# Fitting a nanobody to the side of a cupin barrel

Prolines offer a binder small nonpolar surfaces and no backbone NH, while glutamates are costly to bury without a polar partner. This site, on a Cupin 2 conserved barrel domain-containing protein from Achromobacter, put both kinds of chemistry side by side.

Target sequence: MALKHAAFLDVIDLRTLHCEHGEAVSVSLMKTAHMQLLQLVLPAGRGLPQHAVAGEITIHCLTGEVEVTSPAGIHQLRENQLMALAAHEPHALQGVRDATVLVTVLHAA

Starting nanobody: QVQLQESGGGSVQAGGSLKLSCAASGRIFRIILMGWFRQAPGQDREFVATIFDNGYTYYADSVKGRFTISRDNAKNTGYLQMNSLKPEDTAVYYCAAVVRGPDDPLRAHYYWGQGTQVTVSS

A model of the two together, with the target as the first chain:
Amino acid sequence: MALKHAAFLDVIDLRTLHCEHGEAVSVSLMKTAHMQLLQLVLPAGRGLPQHAVAGEITIHCLTGEVEVTSPAGIHQLRENQLMALAAHEPHALQGVRDATVLVTVLHAA
Amino acid sequence: QVQLQESGGGSVQAGGSLKLSCAASGRIFRIILMGWFRQAPGQDREFVATIFDNGYTYYADSVKGRFTISRDNAKNTGYLQMNSLKPEDTAVYYCAAVVRGPDDPLRAHYYWGQGTQVTVSS
């Protein structure tokens, strides 16, 4: 968590990747009382195992291709495709091709 | 391809226990998750429990506290320990798994078992 979160009214350019030691990394872009925005970097074959999230989320594939798996099925997201998950829906996420993803988390107050 | 074989079903009295197994066989690189679903006569199939390859588990509210899911990665086998069984747990139990094969490990496939009957009498 070395990067500063965006404030309300800041413009976030999702084409910008954040790098550490010459490699693009996943970052938290913004966190408020009710939401969080995450930019994920998922190289092909790499994923983020995740526990269920207490809030509703969206997963938006910005570039590349990712696979979202859940007990209910397997879903592919290509560039500019998104899906929403209900609160507590368990899932895993993995790059099929080098991908960047925007995740929005909605919290109850 | 991949085949899932359930075992361990049967009949028990209310309050009893059963342990279901789901053995996966075939060409397997990685099992991302294993899960259990059940279907009673005249009902829709319902989710029971799942376990991910990182050990995360999730349960339907109706079985939470009574059922425990686990897996043995060396044997490609999942288990469902069912305690404090009730007549409403009577159903055919299906194993499911999300599996990546060695020929295309970047894409997963969803597999179902054939089902095993669990009957709980009062």

Numbering is sequential along each chain, with no antibody scheme applied. All the structures and effects described here were predicted by models, and none was tested experimentally.

At the start, the binder's Leu33, Phe37, Phe47 and Thr50 surrounded target Pro71, while its CDR2 aromatics covered Pro90. In CDR3, Arg100 and Arg107 formed salt bridges with target Glu67 and Glu65, respectively. A script chose the edits, and each mutant was compared with the parent sequence, meaning the best design so far.

## Leu33→Trp and Tyr110→Gln

The binder's Leu33, in CDR1, rested on target Ser70 and Pro71. Its Tyr110, in CDR3, hydrogen-bonded to the Pro71 backbone and touched Pro71 and Gly73. With both edits, engagement was predicted to be impaired. No reliable pose emerged, so the cause was unclear, though both edits altered the surroundings of the same proline.

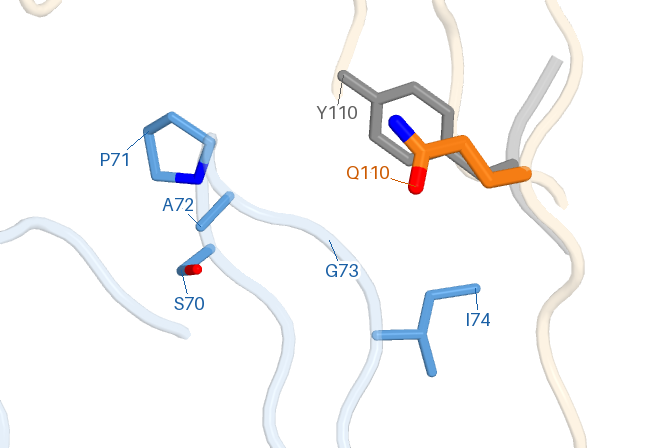
Tyr110→Gln near target Ser70 to Ile74, with the old side chain gray, the new one orange and target residues blue. Dashes in these pictures mark polar contacts in a single prediction; the text goes by what most predictions agree on, which may be fewer bonds.

## Leu33→Trp and Leu106→Asn

Here the edit beside target Ser70 and Pro71 was paired with one at binder Leu106, which only grazed the target around Gly45, Glu67 and Val96. Once both were introduced, the modelled interaction weakened sharply. The complex could not be placed with confidence, and neither edit could be singled out.

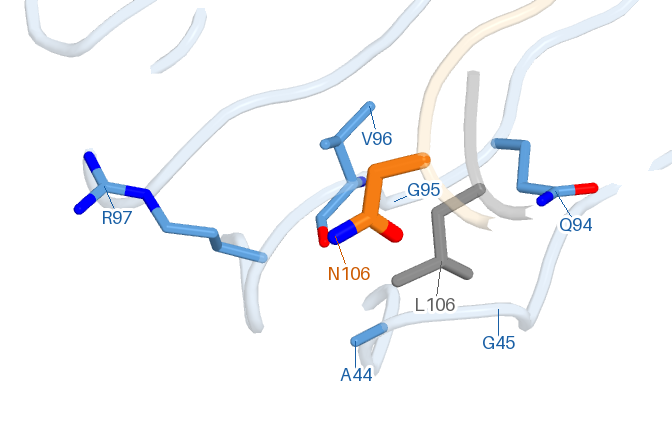
Leu106→Asn overlaid on the parent pose, near target Gly45, Gln94 and Val96.

## Leu106→Val and Ala108→Val

This mutant changed the loosely held Leu106 along with binder Ala108, whose backbone hydrogen-bonded to target Glu67. Following these edits, predicted binding was greatly reduced, with no dependable pose. Valine branches close to the backbone, so two of them may have strained this stretch of CDR3.

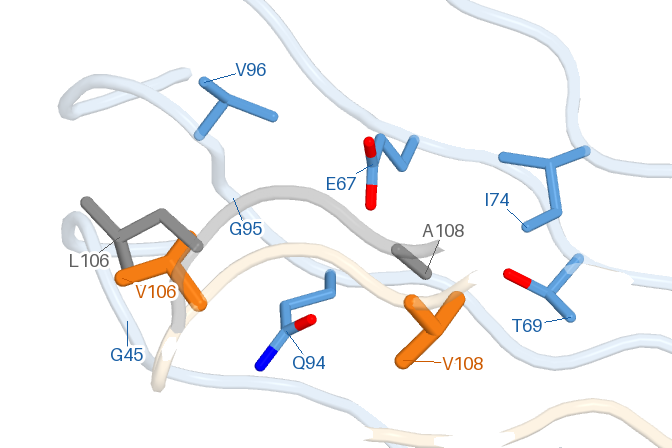
Leu106→Val and Ala108→Val near target Glu67, Ile74 and Val96.

## Leu33→Trp and Tyr110→Leu

The binder's Leu33 and Tyr110, both in contact with target Pro71, became tryptophan and leucine. The call was that binding was far down, and the pose was uncertain. Leucine cannot supply tyrosine's side-chain hydrogen bond, but the accompanying tryptophan confounded that explanation.

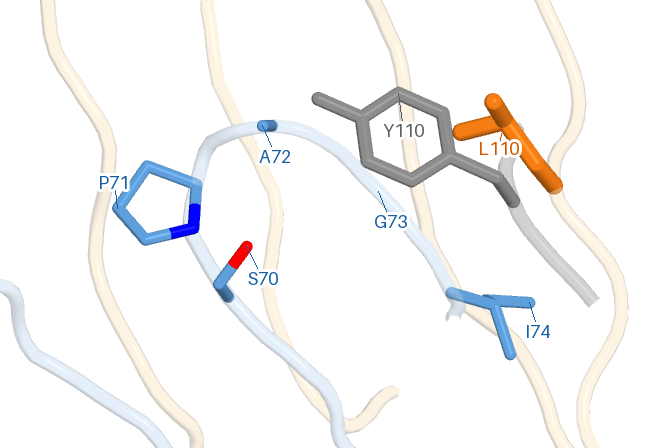
Tyr110→Leu beside target Pro71, Gly73 and Ile74.

## Phe52→Trp, Leu106→Asn and Ala108→Ser

The binder's Phe52, in CDR2, lay against target Pro90, His91 and Ala92. Leu106 skimmed the Val96 region, and Ala108 held Glu67 through its backbone. Relative to the parent sequence, this mutant was predicted to bind better, and all three edits were carried forward.

Trp52 reached target Gln50, Thr69, Ser70 and Pro71 while still touching Pro90 and His91. Ser108 kept the backbone bond to Glu67 and added another hydrogen bond to it, and Asn106 settled against Val96. Elsewhere, binder Asn54 and Tyr56 engaged Gln50, while Leu33 and Phe37 left Pro71.

A broader ring spanning both prolines and a small hydroxyl beside a carboxylate were both plausible gains, though neither was tested alone.

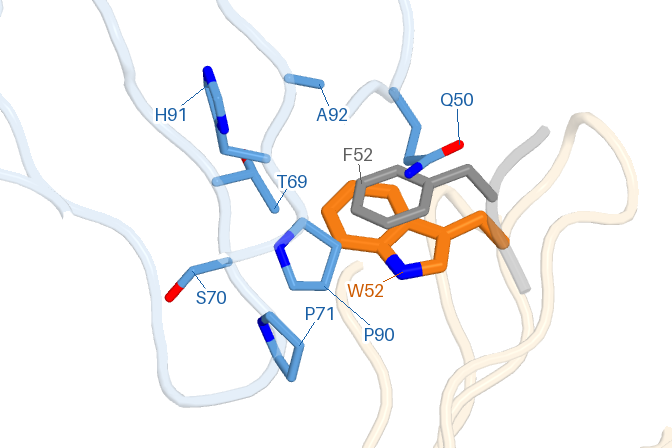
Phe52→Trp among target Gln50, Thr69, Pro71, Pro90 and His91.

## Asn106→Gly and Ser108→Pro

In the new parent sequence, Asn106 touched target Val96 and Ser108 hydrogen-bonded to Glu67. With these two edits, engagement was expected to be severely impaired, and no convincing pose was found. Proline has neither a backbone NH nor a hydroxyl to offer the glutamate, and glycine may have loosened the loop.

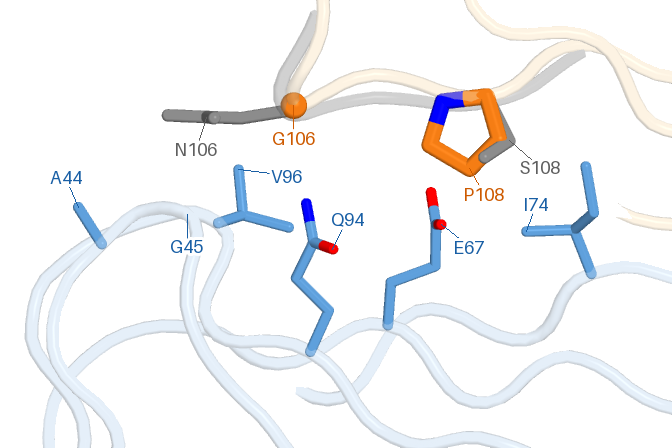
Asn106→Gly and Ser108→Pro overlaid on the parent pose, near target Glu67, Gln94 and Val96.

## Ile32→Leu and Tyr110→Gln

The binder's Ile32 just brushed target Thr69. Tyr110 still bonded to the Pro71 backbone and now lay along Ala72, Gly73 and Ile74. Once these edits were introduced, the computed interaction strengthened, and this mutant became the parent sequence.

Leu32 packed against Thr69, whereas Gln110 made only glancing contact. Binder Tyr58 gained Pro71, but Trp52 lost it, and Asn54 lost its bond to the Gln50 backbone. Leucine's shape may have suited Thr69 better, although the contacts did not fully explain the gain. Tyr110's hydrogen bond appeared dispensable in this background.

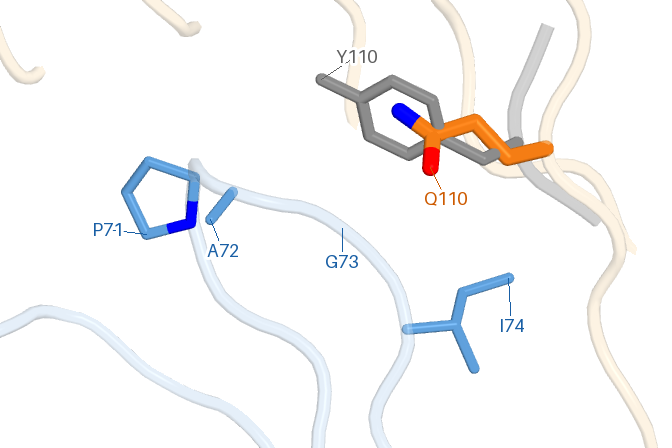
Tyr110→Gln alongside target Pro71, Ala72, Gly73 and Ile74.

## Thr50→Leu and Arg100→Ser

The binder's Thr50 sat against target Pro71, and Arg100 formed a salt bridge with Glu67 and a hydrogen bond with Gln94. Following these edits, modelled binding fell steeply, leaving no trustworthy pose. Serine lacks arginine's charge and reach, and leucine may have crowded the proline; either could have been responsible.

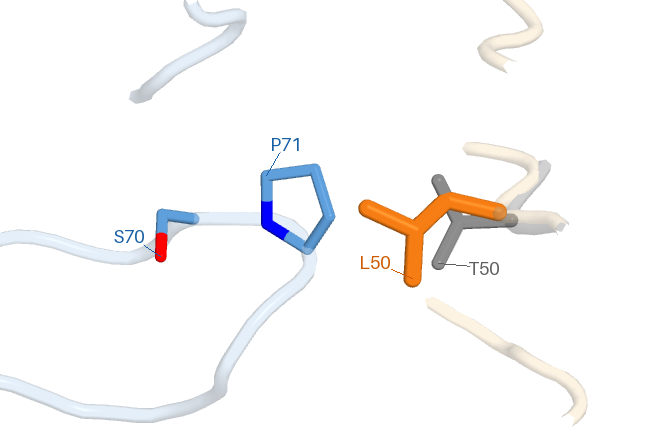
Thr50→Leu overlaid on the parent pose, beside target Ser70 and Pro71.

## Asn54→Tyr and Ser108→Trp

The binder's Asn54 hydrogen-bonded to target Gln50, while Ser108 bonded to Glu67 and also touched Ile74. The prediction here was that binding was far down. Without a settled pose, one could only infer that large rings fitted poorly where one or both small polar residues had been.

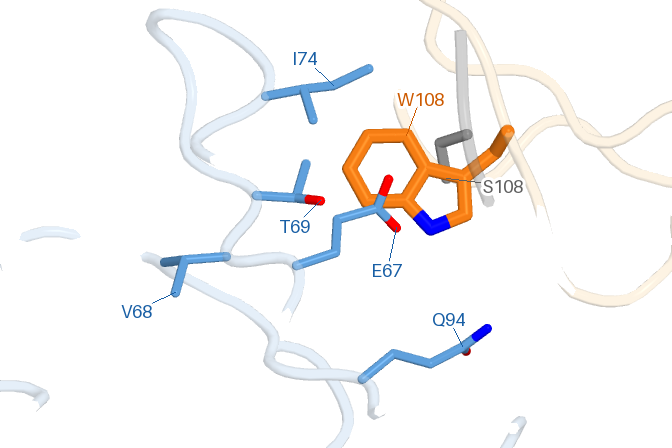
Ser108→Trp overlaid on the parent pose, near target Glu67, Thr69 and Ile74.

## Trp52→Asn, Val98→Thr and Ser108→Arg

The binder's Trp52 spanned target Gln50, Thr69, Ser70 and Pro90 to Ala92. Val98 packed on Thr69 and Ile74, and Ser108 held Glu67. Relative to the parent sequence, this mutant was predicted to bind far worse, and its placement was unresolved. Two nonpolar contacts had turned polar, and an arginine near Glu67, however attractive in charge, did not rescue the combination.

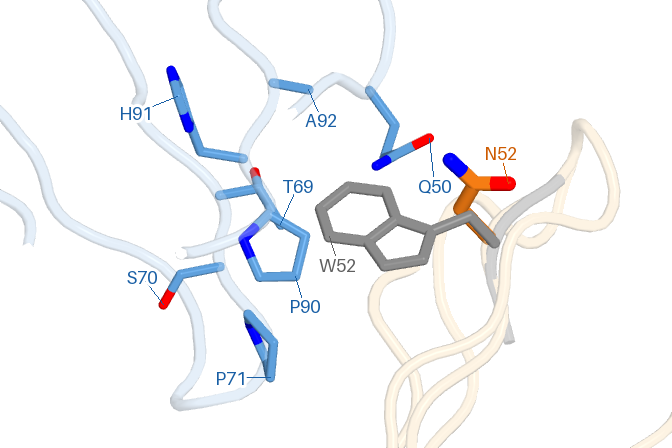
Trp52→Asn overlaid on the parent pose, among target Gln50, Thr69, Pro90 and His91.

## Tyr58→Asn and Ser108→Thr

The binder's Tyr58 touched both target Pro71 and Pro90, and Ser108 sat against Glu67 and Ile74. With both replaced, engagement was predicted to be badly impaired, and no reliable complex emerged. Threonine kept a hydroxyl, so likelier causes were its extra methyl group or the loss of a ring against the prolines.

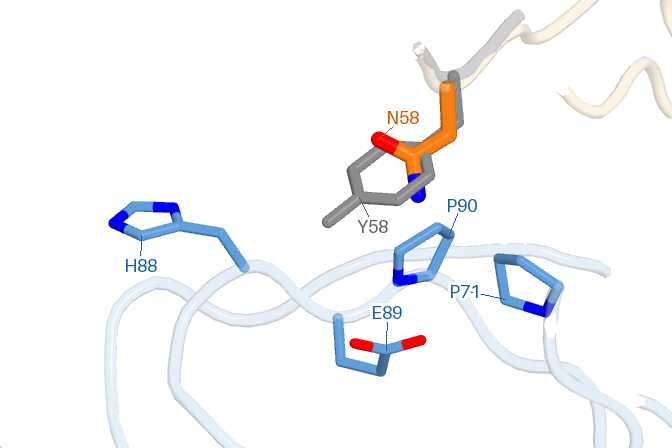
Tyr58→Asn overlaid on the parent pose, near target Pro71 and Pro90.

## Leu32→Phe, Leu33→Met and Tyr58→Ser

Both binder leucines now rested on target Thr69, and Tyr58 bridged Pro71 and Pro90. Once the three edits were introduced, the computed interaction weakened greatly.

Phe32 added Ala92 to its contacts and Met33 added Ser70 and Pro71, but Ser58 lost Pro71 and hardly reached Pro90. Extra CDR1 contacts therefore did not ensure a better prediction. As with Tyr58→Asn, losing the aromatic ring was a reasonable suspect.

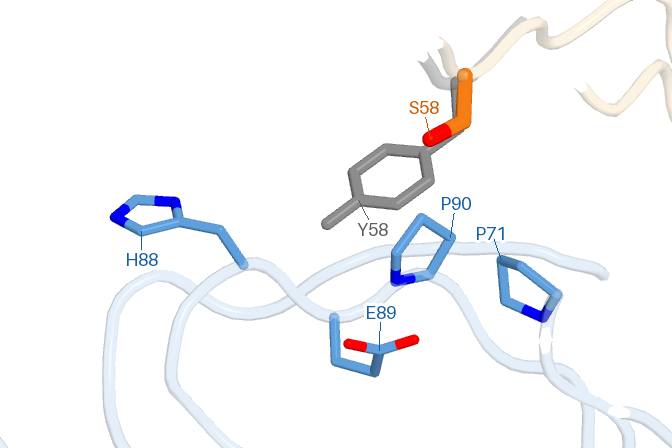
Tyr58→Ser near target Pro71, Glu89 and Pro90.

## Leu33→Trp and Pro105→Ser

The binder's Leu33 touched target Thr69, and Pro105 made a backbone hydrogen bond to Gln94. Following these edits, predicted binding was enhanced, and both entered the parent sequence.

Trp33 packed on Ser70 and Pro71 and hydrogen-bonded to the Ser70 backbone, while Ser105 preserved the Gln94 bond. Binder Trp52 regained Pro71, and Arg107 picked up Val96.

Tryptophan offers both a flat face and an NH donor, which seemed to suit this loop. Yet the same edit had appeared in three unsuccessful mutants of the starting design. Its value may have depended on the intervening changes or on Ser105.

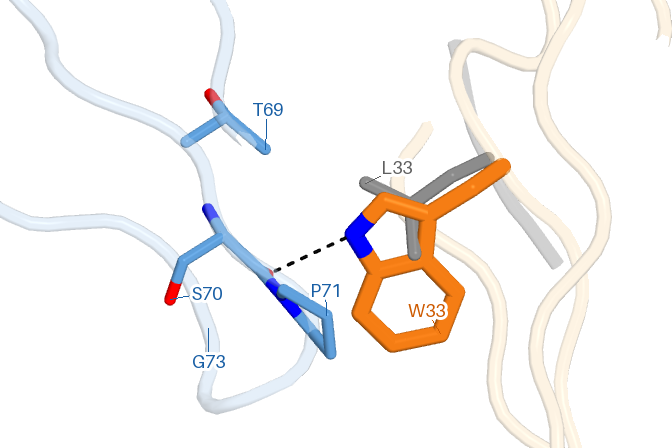
Leu33→Trp beside target Thr69, Ser70 and Pro71.

## Asn54→Thr, Arg107→Ile and Ser108→Lys

The binder's Asn54 hydrogen-bonded to the side chain and backbone of target Gln50. Arg107 paired with Glu65 and touched Val96, and Ser108 held Glu67. The modelled verdict was that binding was sharply down, with no credible pose. Isoleucine could not form the salt bridge, and a lysine one position along apparently did not make up for the combined losses.

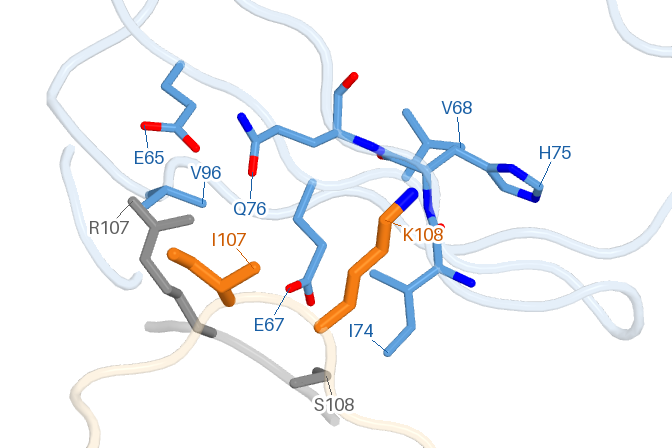
Arg107→Ile and Ser108→Lys overlaid on the parent pose, near target Glu65, Glu67 and Val96.

## Trp33→Phe, Tyr56→Val and Ser108→Asp

The binder's Trp33 engaged target Ser70 and Pro71, Tyr56 covered Gln50 and Pro90, and Ser108 bonded to Glu67. Relative to the parent sequence, this mutant was expected to bind much worse, and it could not be positioned reliably. Each edit had a possible cost: phenylalanine lacked the NH donor, valine offered less surface, and aspartate brought negative charge toward a glutamate.

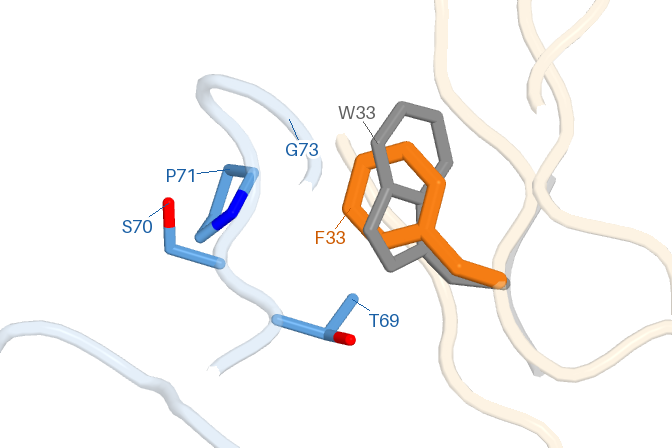
Trp33→Phe overlaid on the parent pose, beside target Ser70 and Pro71.

## Tyr58→Phe and Arg107→Pro

The binder's Tyr58 lay on target Pro71 and Pro90, while Arg107 met Glu65 and Val96. With these edits, engagement was predicted to be heavily impaired, and the pose was indeterminate. Phenylalanine retained the ring, so suspicion fell mainly on proline, which removed the charge and constrained the backbone. A role for the tyrosine hydroxyl could not be excluded.

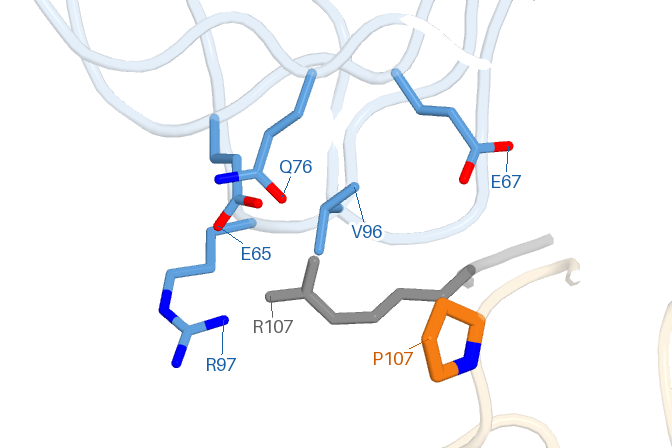
Arg107→Pro overlaid on the parent pose, near target Glu65, Glu67 and Val96.

## What this target wants from a binder

The best design was the Leu33→Trp and Pro105→Ser mutant, which also inherited Ile32→Leu, Phe52→Trp, Leu106→Asn, Ala108→Ser and Tyr110→Gln. It was predicted to bind far better than the start, with a confidently modelled interface.

Final sequence: QVQLQESGGGSVQAGGSLKLSCAASGRIFRILWMGWFRQAPGQDREFVATIWDNGYTYYADSVKGRFTISRDNAKNTGYLQMNSLKPEDTAVYYCAAVVRGPDDSNRSHQYWGQGTQVTVSS

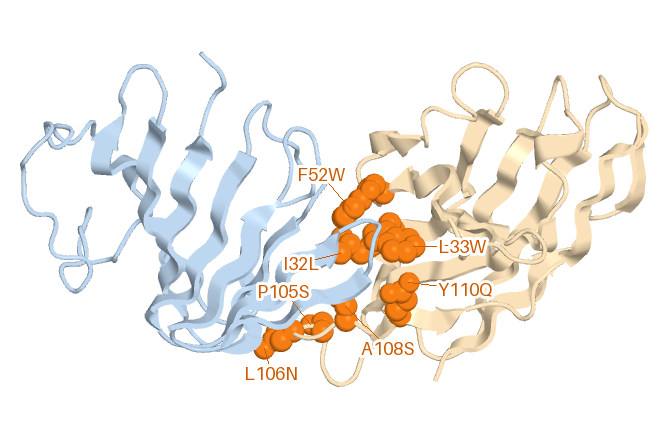
The whole final complex, with the target pale blue, the binder pale orange and side chains that differ from the start as orange spheres.

The predictions favored aromatic cover for target Pro71 and Pro90, supplied by binder Trp33, Phe47, Trp52, Tyr56 and Tyr58, with the compact Thr50 alongside. They favored aliphatic Leu32 and Val98 against target Thr69, and a hydrogen-bonding Asn54 for Gln50.

On the acidic side, they favored binder Arg100 and Arg107 opposite Glu67 and Glu65, with the backbone of Ser105 and Asn106 holding Gln94. Binder position 108 seemed to need a small residue, preferably serine: every mutant with something larger or with proline there fared far worse.

The changes to avoid appeared to be shrinking the CDR2 aromatics, removing either arginine and crowding position 108. Because edits always came in groups, these preferences remain inferences, and Trp33 showed that an edit rejected in one combination could belong in another.